Scientist: The target is a DUF2283 domain-containing protein from the DPANN group, possibly just one domain of it: MKTKNLIYNGIGKGVWNYDLKHDILLLKVKNLLYEKSVDIDDYTIHFDPGGLTMGLEIEDASKVLDVSKEALRQISFFRYDILIKGGRIQIKILLLTKSRNKELKLQQDIERVLEQEQTALEVSCSTK

The starting nanobody, numbered sequentially along its chain, is: QVQLVESGGGSVQAGGSLRLSCAASGRTVSSYTVAWFRQAPGKERENVAVILRGRGKKYYAESVKGRFTISRDNAKNTVYLQMNSLKPEDTAVYYCAAWLSKFVSADLEEYVQYWGQGTQVTVSS

The two are predicted to dock like this:
Amino acid sequence: MKTKNLIYNGIGKGVWNYDLKHDILLLKVKNLLYEKSVDIDDYTIHFDPGGLTMGLEIEDASKVLDVSKEALRQISFFRYDILIKGGRIQIKILLLTKSRNKELKLQQDIERVLEQEQTALEVSCSTK
Amino acid sequence: QVQLVESGGGSVQAGGSLRLSCAASGRTVSSYTVAWFRQAPGKERENVAVILRGRGKKYYAESVKGRFTISRDNAKNTVYLQMNSLKPEDTAVYYCAAWLSKFVSADLEEYVQYWGQGTQVTVSS
Repeated sequence: MKTKNLIYNGIGKGVWNYDLKHDILLLKVKNLLYEKSVDIDDYTIHFDPGGLTMGLEIEDASKVLDVSKEALRQISFFRYDILIKGGRIQIKILLLTKSRNKELKLQQDIERVLEQEQTALEVSCSTK
Repeated sequence: QVQLVESGGGSVQAGGSLRLSCAASGRTVSSYTVAWFRQAPGKERENVAVILRGRGKKYYAESVKGRFTISRDNAKNTVYLQMNSLKPEDTAVYYCAAWLSKFVSADLEEYVQYWGQGTQVTVSS
């Protein structure tokens, strides 16, 4: 079986949106289409038609990131890095937010075994 | 490719009940967030209920909370909208819609990837 390792540089192309009522955070590459999605814990990974990741969603985001919902309305910077290799996925997330006039730096680093085969890849996305 | 077919619409007296069905084909319905929308004559289409992909967390418009229930039967690949205590203002064409994202916002229609054809619900006094 032939696997494909990709480095997709979404640096500076990231946009975000936060649904306060439902506590869902969407981090994505601007202007890309969803083709397929995979759920891992409270994270959903979106893929474009070419098999590249184009977005990351976090359900129960304030709880998962351990931060107020208000802070998630004031994100000033995000970066995520996703590595899929050997049936495993690593997700690293960095968020800079603001709450009560204080800047907050939020980091998550998770690794899980994938239940279904995904194309091997390494991708990054950020606001800057 | 996903095709959505609604059924179960009809006419009912106020206070009555109806159950709408949204049968999906082509893909497993639990892989999609599925919602019911409705559009009354002369009004904009509005979201009524949503069931998220995967674990199926549910959301409702305030106007239908406590009266409507959205559910999913994975074995039948079908999403249901149980509508109880129906009122004349519930009269509308009801649409089933699906998308991959769990994102739920006021402008949900931007995210919708597949629409059903709609089924008429008429509630008389």

How does it sit?

Colleague: Its CDR2 and CDR3 loops lie against the target's strands and neighbouring loops. In CDR2, Arg53, Arg55 and Lys57 face the target's acidic Asp39, Asp42, Glu59 and Asp60, while CDR3 spans the surface from the target's Asp19 to Tyr34. All structures and outcomes here are computed, with nothing measured in a lab.

Scientist: The first trial changes the binder with Y59E in CDR2 and L100T in CDR3. Tyr59 rests on the target's His22, and Leu100 on its Tyr34, Lys36 and Ser37. What happens?

Colleague: It is a predicted loss against the parent, the best design so far. The variant cannot be placed reliably. Both changes remove nonpolar surface, and glutamate may be unwelcome near so many acids.

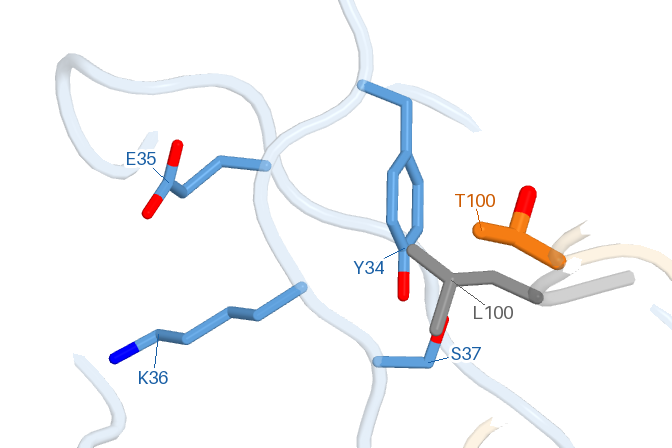
L100T near the target's Tyr34, Lys36 and Ser37, with the old side chain gray, the new one orange and target residues blue. Throughout, dashed lines are the polar contacts of just the one model drawn; the discussion ignores those that don't recur across predictions.

Scientist: What about R53Q with S105K? Arg53 forms a salt bridge with the target's Asp39 and touches Ser37, while the backbone of Ser105 hydrogen-bonds to Asp19.

Colleague: A large predicted loss, with no dependable binding arrangement. Neutral glutamine cannot keep the salt bridge, though the longer lysine could also contribute.

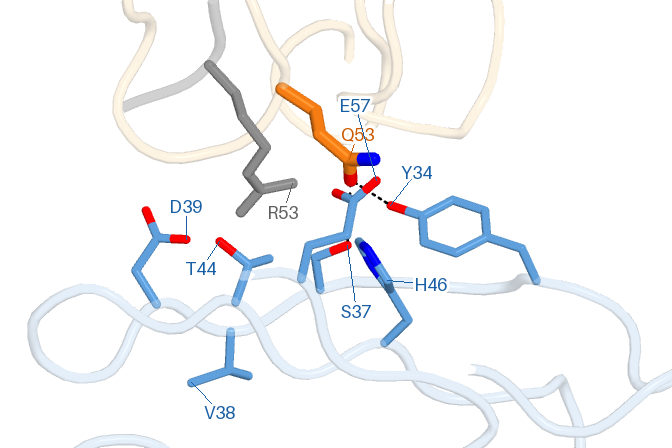
R53Q near the target's Ser37, Asp39 and Thr44.

Scientist: Next come L52N and Y59F, both in CDR2. Leu52 grazes the target's Ile24 and Glu59, and Tyr59 lies against His22.

Colleague: The pair brings a predicted loss and an uncertain placement. Making position 52 polar or removing the tyrosine hydroxyl could be responsible, but the contacts don't say which.

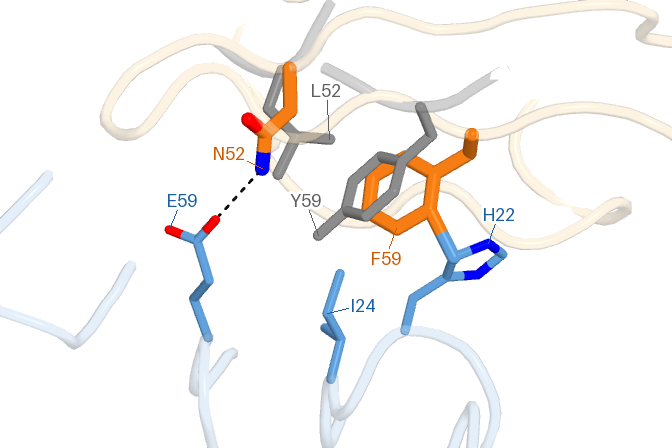
Y59F and L52N with the target's His22, Ile24 and Glu59.

Scientist: And K102W with S105R, in CDR3? Lys102 pairs with the target's Asp39 and Glu59 and hydrogen-bonds to Thr44 and Glu57. Ser105 meets Asp19.

Colleague: Here the predicted loss is large, and the docking is unresolved. A bulky, neutral tryptophan probably suits that acidic site poorly, though it isn't tested alone.

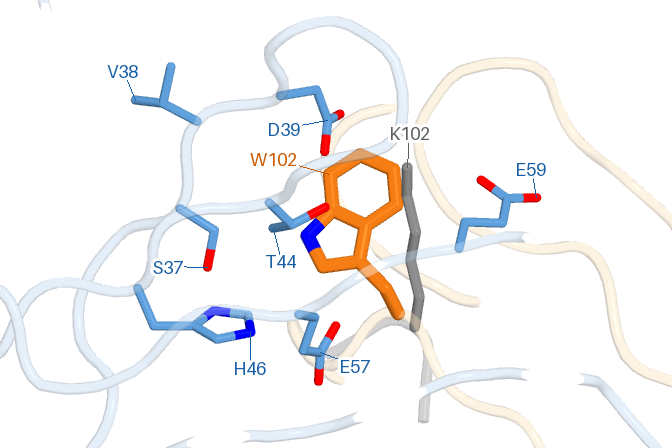
K102W, laid onto the parent's pose, near the target's Asp39, Thr44, Glu57 and Glu59.

Scientist: Take L52V and R53N, altering the light touch on the target's Ile24 and Glu59 and the hold on Ser37 and Asp39.

Colleague: They give a large predicted loss, again without a trustworthy pose. Both trials replacing Arg53 with a neutral amide fare badly, suggesting its charge and reach matter, although each includes another change.

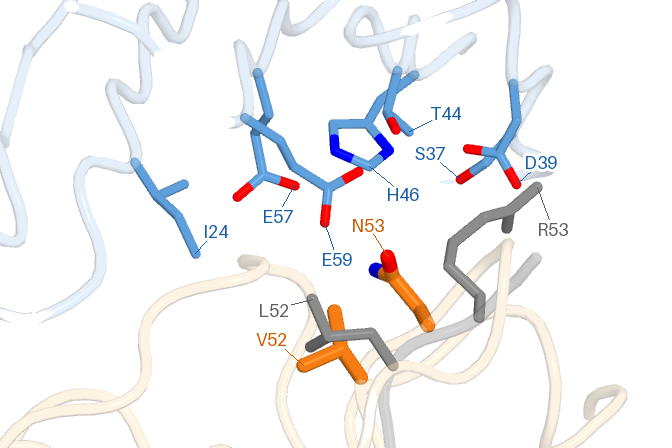
R53N and L52V near the target's Ile24, Ser37, Asp39 and Glu59.

Scientist: How do K57P and Y59H fare? Lys57 makes a salt bridge to the target's Asp60, and Tyr59 covers His22.

Colleague: That's a predicted loss with no settled placement, so the starting design remains the parent. Proline removes a charge and restricts the backbone, while histidine offers a smaller ring. Either might hurt.

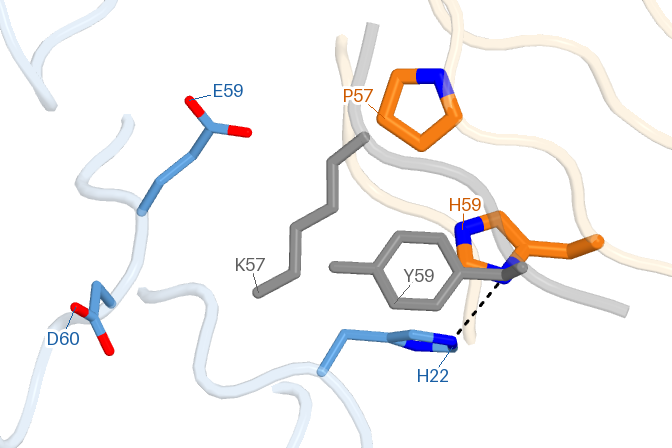
Y59H and K57P with the target's His22, Glu59 and Asp60.

Scientist: Now L100Y and F103I. Leu100 touches the target's Tyr34, Lys36 and Ser37, and Phe103 lies across Asn17, Tyr18, Asp19 and Leu26.

Colleague: This is a predicted gain and becomes the parent. Tyr100 nestles against the target's Tyr34, His46 and Met54. Ile103 contacts Asp19, Ile24 and Leu26, and its backbone bonds to Glu57. The binder's Arg27 also gains a salt bridge to Glu35. The ring and branched chain may seat CDR3 better, but they share the credit.

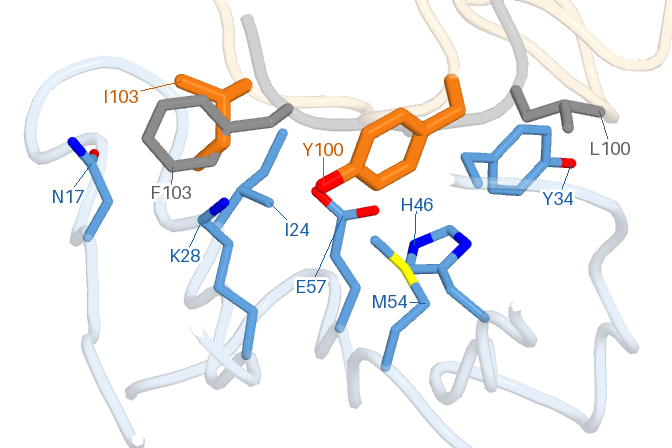
F103I and L100Y near the target's Ile24, Tyr34, His46, Met54 and Glu57.

Scientist: On that parent, what of R27Y and L52Y? Arg27, in CDR1, holds the target's Glu35 by both side chain and backbone, and Leu52 brushes Ile24.

Colleague: The result is a large predicted loss. Neither tyrosine finds a lasting contact, and the binder's Tyr59 and Val104 lose interactions with the target's His22. Besides the missing salt bridge, extra bulk at 52 may displace the loops.

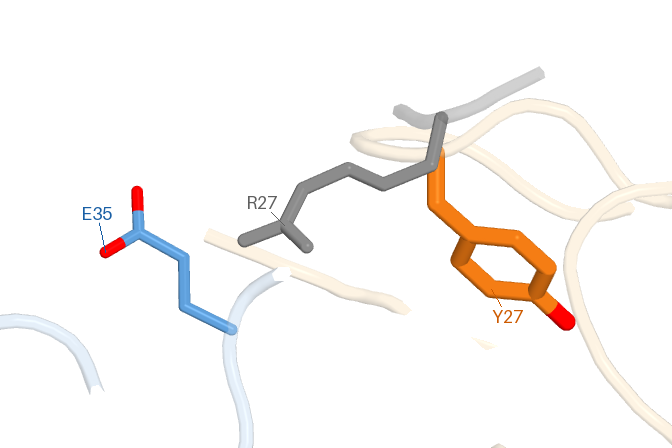
R27Y beside the target's Glu35.

Scientist: Consider K57R in CDR2 and W99R in CDR3. In this parent, neither old residue touches the target consistently.

Colleague: A predicted gain, and both are carried forward. Arg57 lies along the target's Glu59 and forms salt bridges with it and Asp60, plausibly because arginine's broad charged tip can span neighbouring acids. Arg99 makes no stable contact, so any contribution is probably indirect.

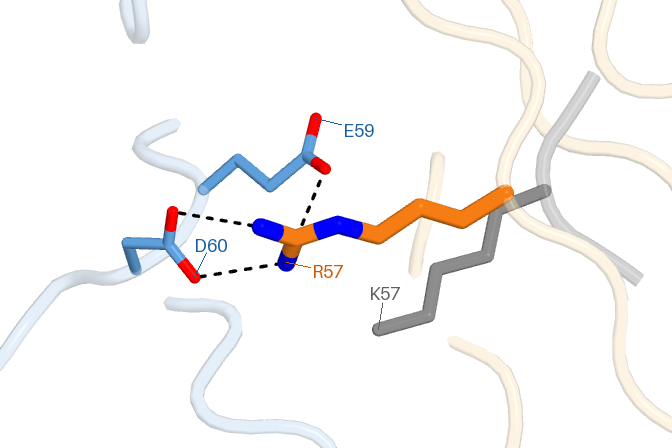
K57R with the target's Glu59 and Asp60.

Scientist: Then R57H and S105R? Arg57 has those salt bridges, and Ser105 now bonds to the target's Asp19 through both backbone and side chain.

Colleague: Together they produce a predicted loss. His57 manages only a hydrogen bond to the target's Glu59. Arg105 reaches Asn17 and keeps the backbone bond to Asp19, but loses the side-chain one. Added charge there apparently doesn't compensate.

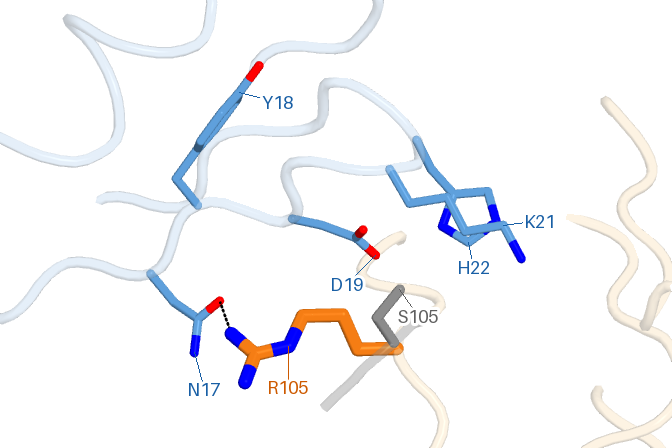
S105R near the target's Asn17, Asp19 and His22.

Scientist: What if R27N and S105Y replace the residues holding the target's Glu35 and Asp19, respectively?

Colleague: The parent stays ahead, as this is a predicted loss. Asn27 loses hold of Glu35. Tyr105 leans on Asp19 and retains the backbone bond, yet its ring seems a poor substitute for serine's closely placed hydroxyl.

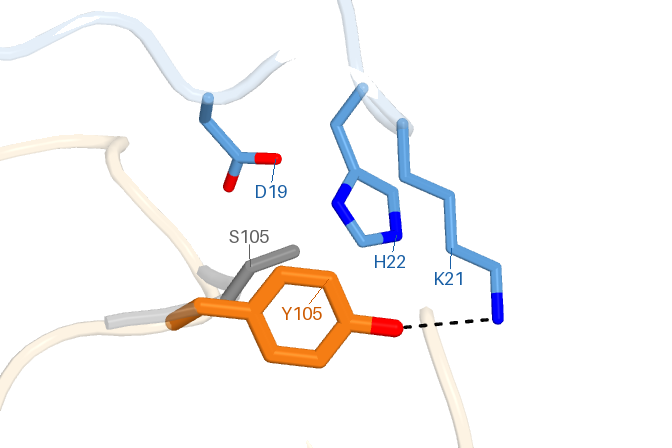
S105Y with the target's Asp19, Lys21 and His22.

Scientist: How about S101Y and K102N? Ser101 hydrogen-bonds to the target's Glu57. Lys102 runs along Ile24, Glu57 and Glu59, bonding to Thr44 and pairing with Glu59.

Colleague: They come out as a predicted loss. Tyr101 spreads over the target's Leu26, His46 and Glu57 but gives up the hydrogen bond. Asn102 trades the Glu59 salt bridge for a hydrogen bond and misses Thr44. The new packing probably cannot repay those polar interactions.

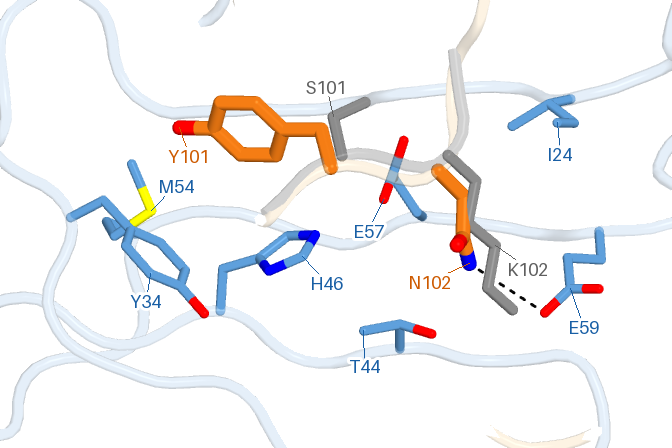
K102N and S101Y near the target's Ile24, Thr44, His46, Glu57 and Glu59.

Scientist: And Y100P with K102Y? Tyr100 sits against the target's Tyr34 and His46, and Lys102 engages Ile24, Thr44, Glu57 and Glu59.

Colleague: That pair causes a large predicted loss. Pro100 has no persistent contact, Tyr102 only skims the target's Glu57, and the binder's Arg57 lets go of Glu59. Losing both ring and charge likely unseats the loop.

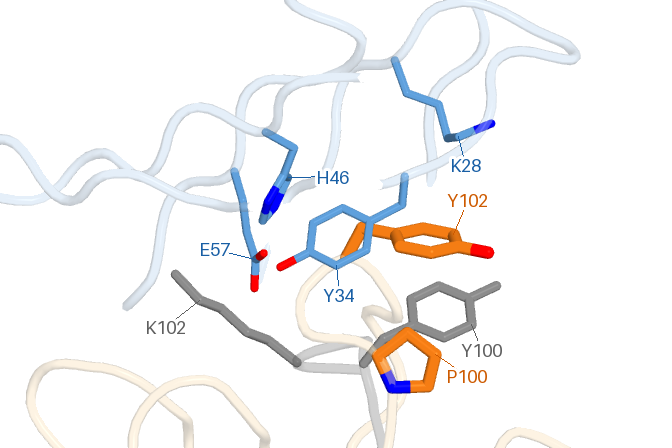
K102Y and Y100P, with the parent laid onto the new pose, near the target's Tyr34, His46 and Glu57.

Scientist: Next are Y100F and I103F. Tyr100 contacts the target's Tyr34 and His46, while Ile103 fits among Asn17, Asp19, Ile24 and Leu26.

Colleague: Modest as they look, the predicted loss is large. Phe100 keeps the same partners. Phe103, the starting residue, picks up the target's Tyr18 but leaves Ile24, and the binder's Arg27 loses its salt bridge. Isoleucine's shape or tyrosine's hydroxyl may matter, but the contacts don't explain so big a drop.

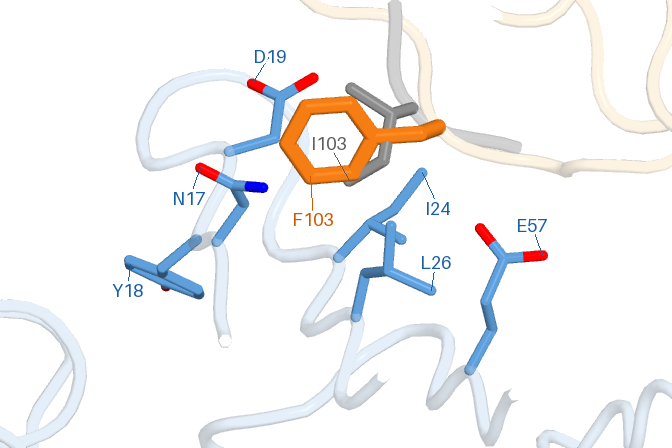
I103F among the target's Asn17, Tyr18, Asp19, Ile24 and Leu26.

Scientist: What do L52F and I103T do? Leu52 just reaches the target's Ile24 and Glu59, and Ile103 covers the patch around Ile24 and Leu26.

Colleague: They lead to a large predicted loss. Thr103 no longer touches the target's Asn17 or Leu26, Phe52 finds no steady partner, and the binder's Arg55 separates from Asp42. Threonine may be too small and polar here, and a ring at 52 may again disturb CDR2.

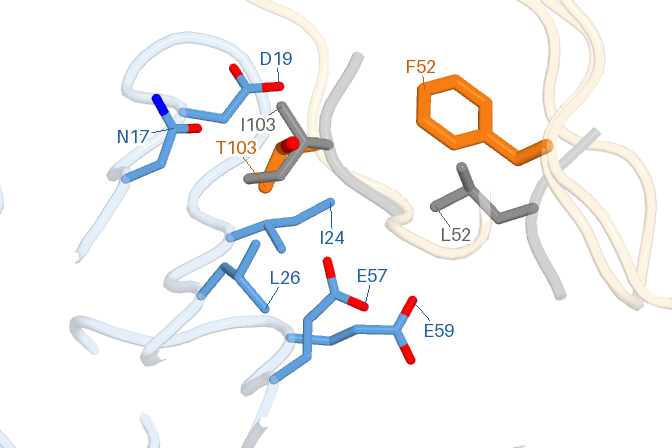
I103T and L52F near the target's Asp19, Ile24, Leu26 and Glu59.

Scientist: Take Y32W in CDR1 with Y100L. Tyr32 grazes the target's Tyr34, and Tyr100 presses against Tyr34 and His46.

Colleague: It's a predicted loss. Trp32 makes no regular contact, Leu100 keeps the target's Tyr34 but misses His46, and the binder's Ile103 loses its backbone bond to Glu57. That fits a preference for tyrosine at 100, though the tryptophan could share the blame.

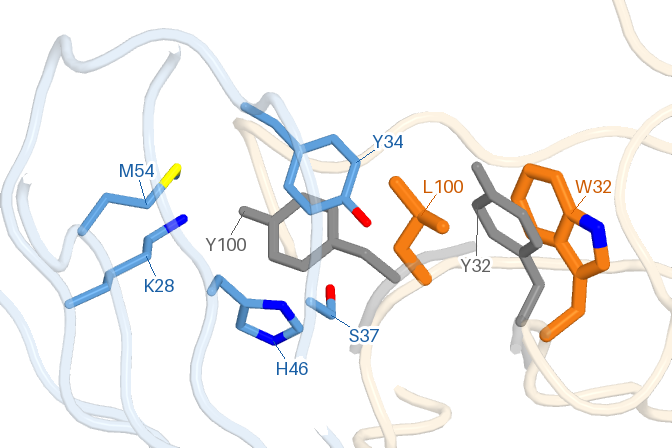
Y100L and Y32W near the target's Tyr34, His46 and Met54.

Scientist: And R57Y with S105T? Arg57 bridges the target's Glu59 and Asp60, and Ser105 bonds to Asp19.

Colleague: A predicted loss follows. Tyr57 stays clear of the acids, and Thr105 only brushes the target's Asn17 and Tyr18, without bonding to Asp19. Threonine keeps a hydroxyl, but its branch may alter how the loop sits.

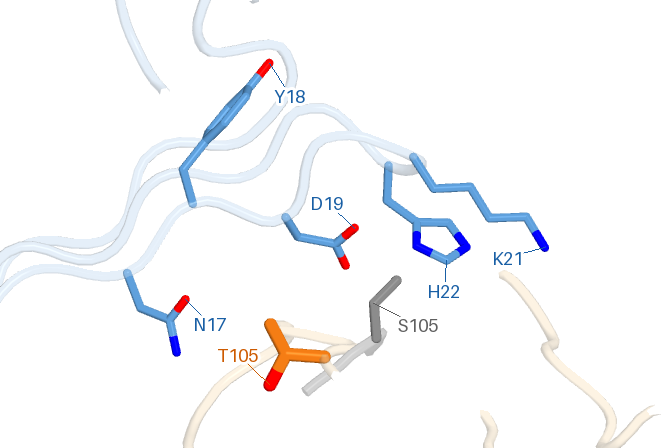
S105T near the target's Asn17, Tyr18 and Asp19.

Scientist: What about Y32F and L108P? Tyr32 lightly touches the target's Tyr34, while Leu108, in CDR3, has no stable contact.

Colleague: This gives a predicted gain, so both are kept. Neither new residue consistently touches the target, and the binder's Arg57 even loses its packing against Glu59. Proline might stiffen CDR3 helpfully, but the contacts leave the gain unexplained.

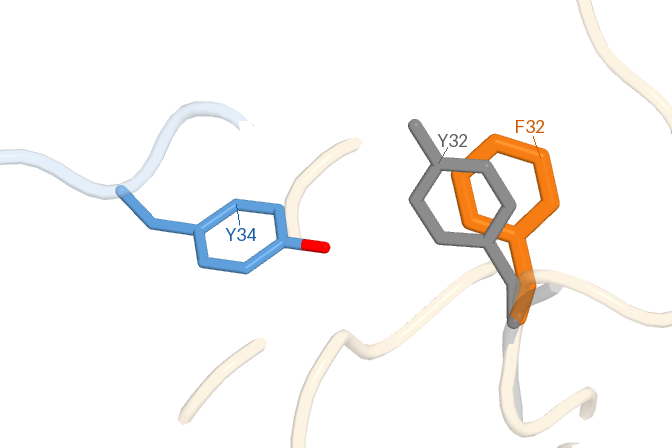
Y32F beside the target's Tyr34.

Scientist: Which design is best overall?

Colleague: That one, carrying Y32F, K57R, W99R, L100Y, F103I and L108P. It shows a large predicted gain over the start, with a confidently modelled interface. Its sequence is: QVQLVESGGGSVQAGGSLRLSCAASGRTVSSFTVAWFRQAPGKERENVAVILRGRGRKYYAESVKGRFTISRDNAKNTVYLQMNSLKPEDTAVYYCAARYSKIVSADPEEYVQYWGQGTQVTVSS

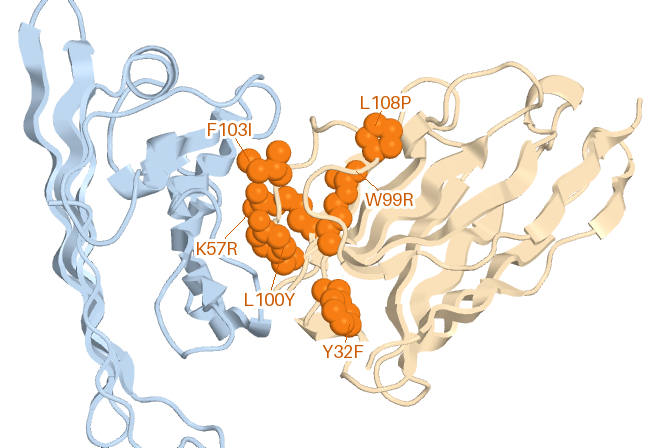
The final complex, with the target pale blue, the binder pale orange and side chains that differ from the start as orange spheres.

Scientist: So what does this target want from a binder?

Colleague: The predictions favor long, positively charged side chains facing its acids: the binder's Arg53 at Asp39, Arg55 and Arg57 around Asp42, Glu59 and Asp60, and Lys102 at Glu59 and Thr44, with Arg27 reaching Glu35. They favor tyrosine at 100 against the target's Tyr34 and His46, and branched, nonpolar isoleucine at 103 against Ile24 and Leu26. Small serines at 101 and 105 supply hydrogen bonds to the target's Glu57 and Asp19, and the binder's Tyr59 covers His22.

Designs fare worse when they neutralize those charges, enlarge the serines, or replace Leu52, Tyr59, Tyr100 or Ile103 with the alternatives tried on the parents holding them. Because every trial pairs its changes, each single-position preference remains an inference.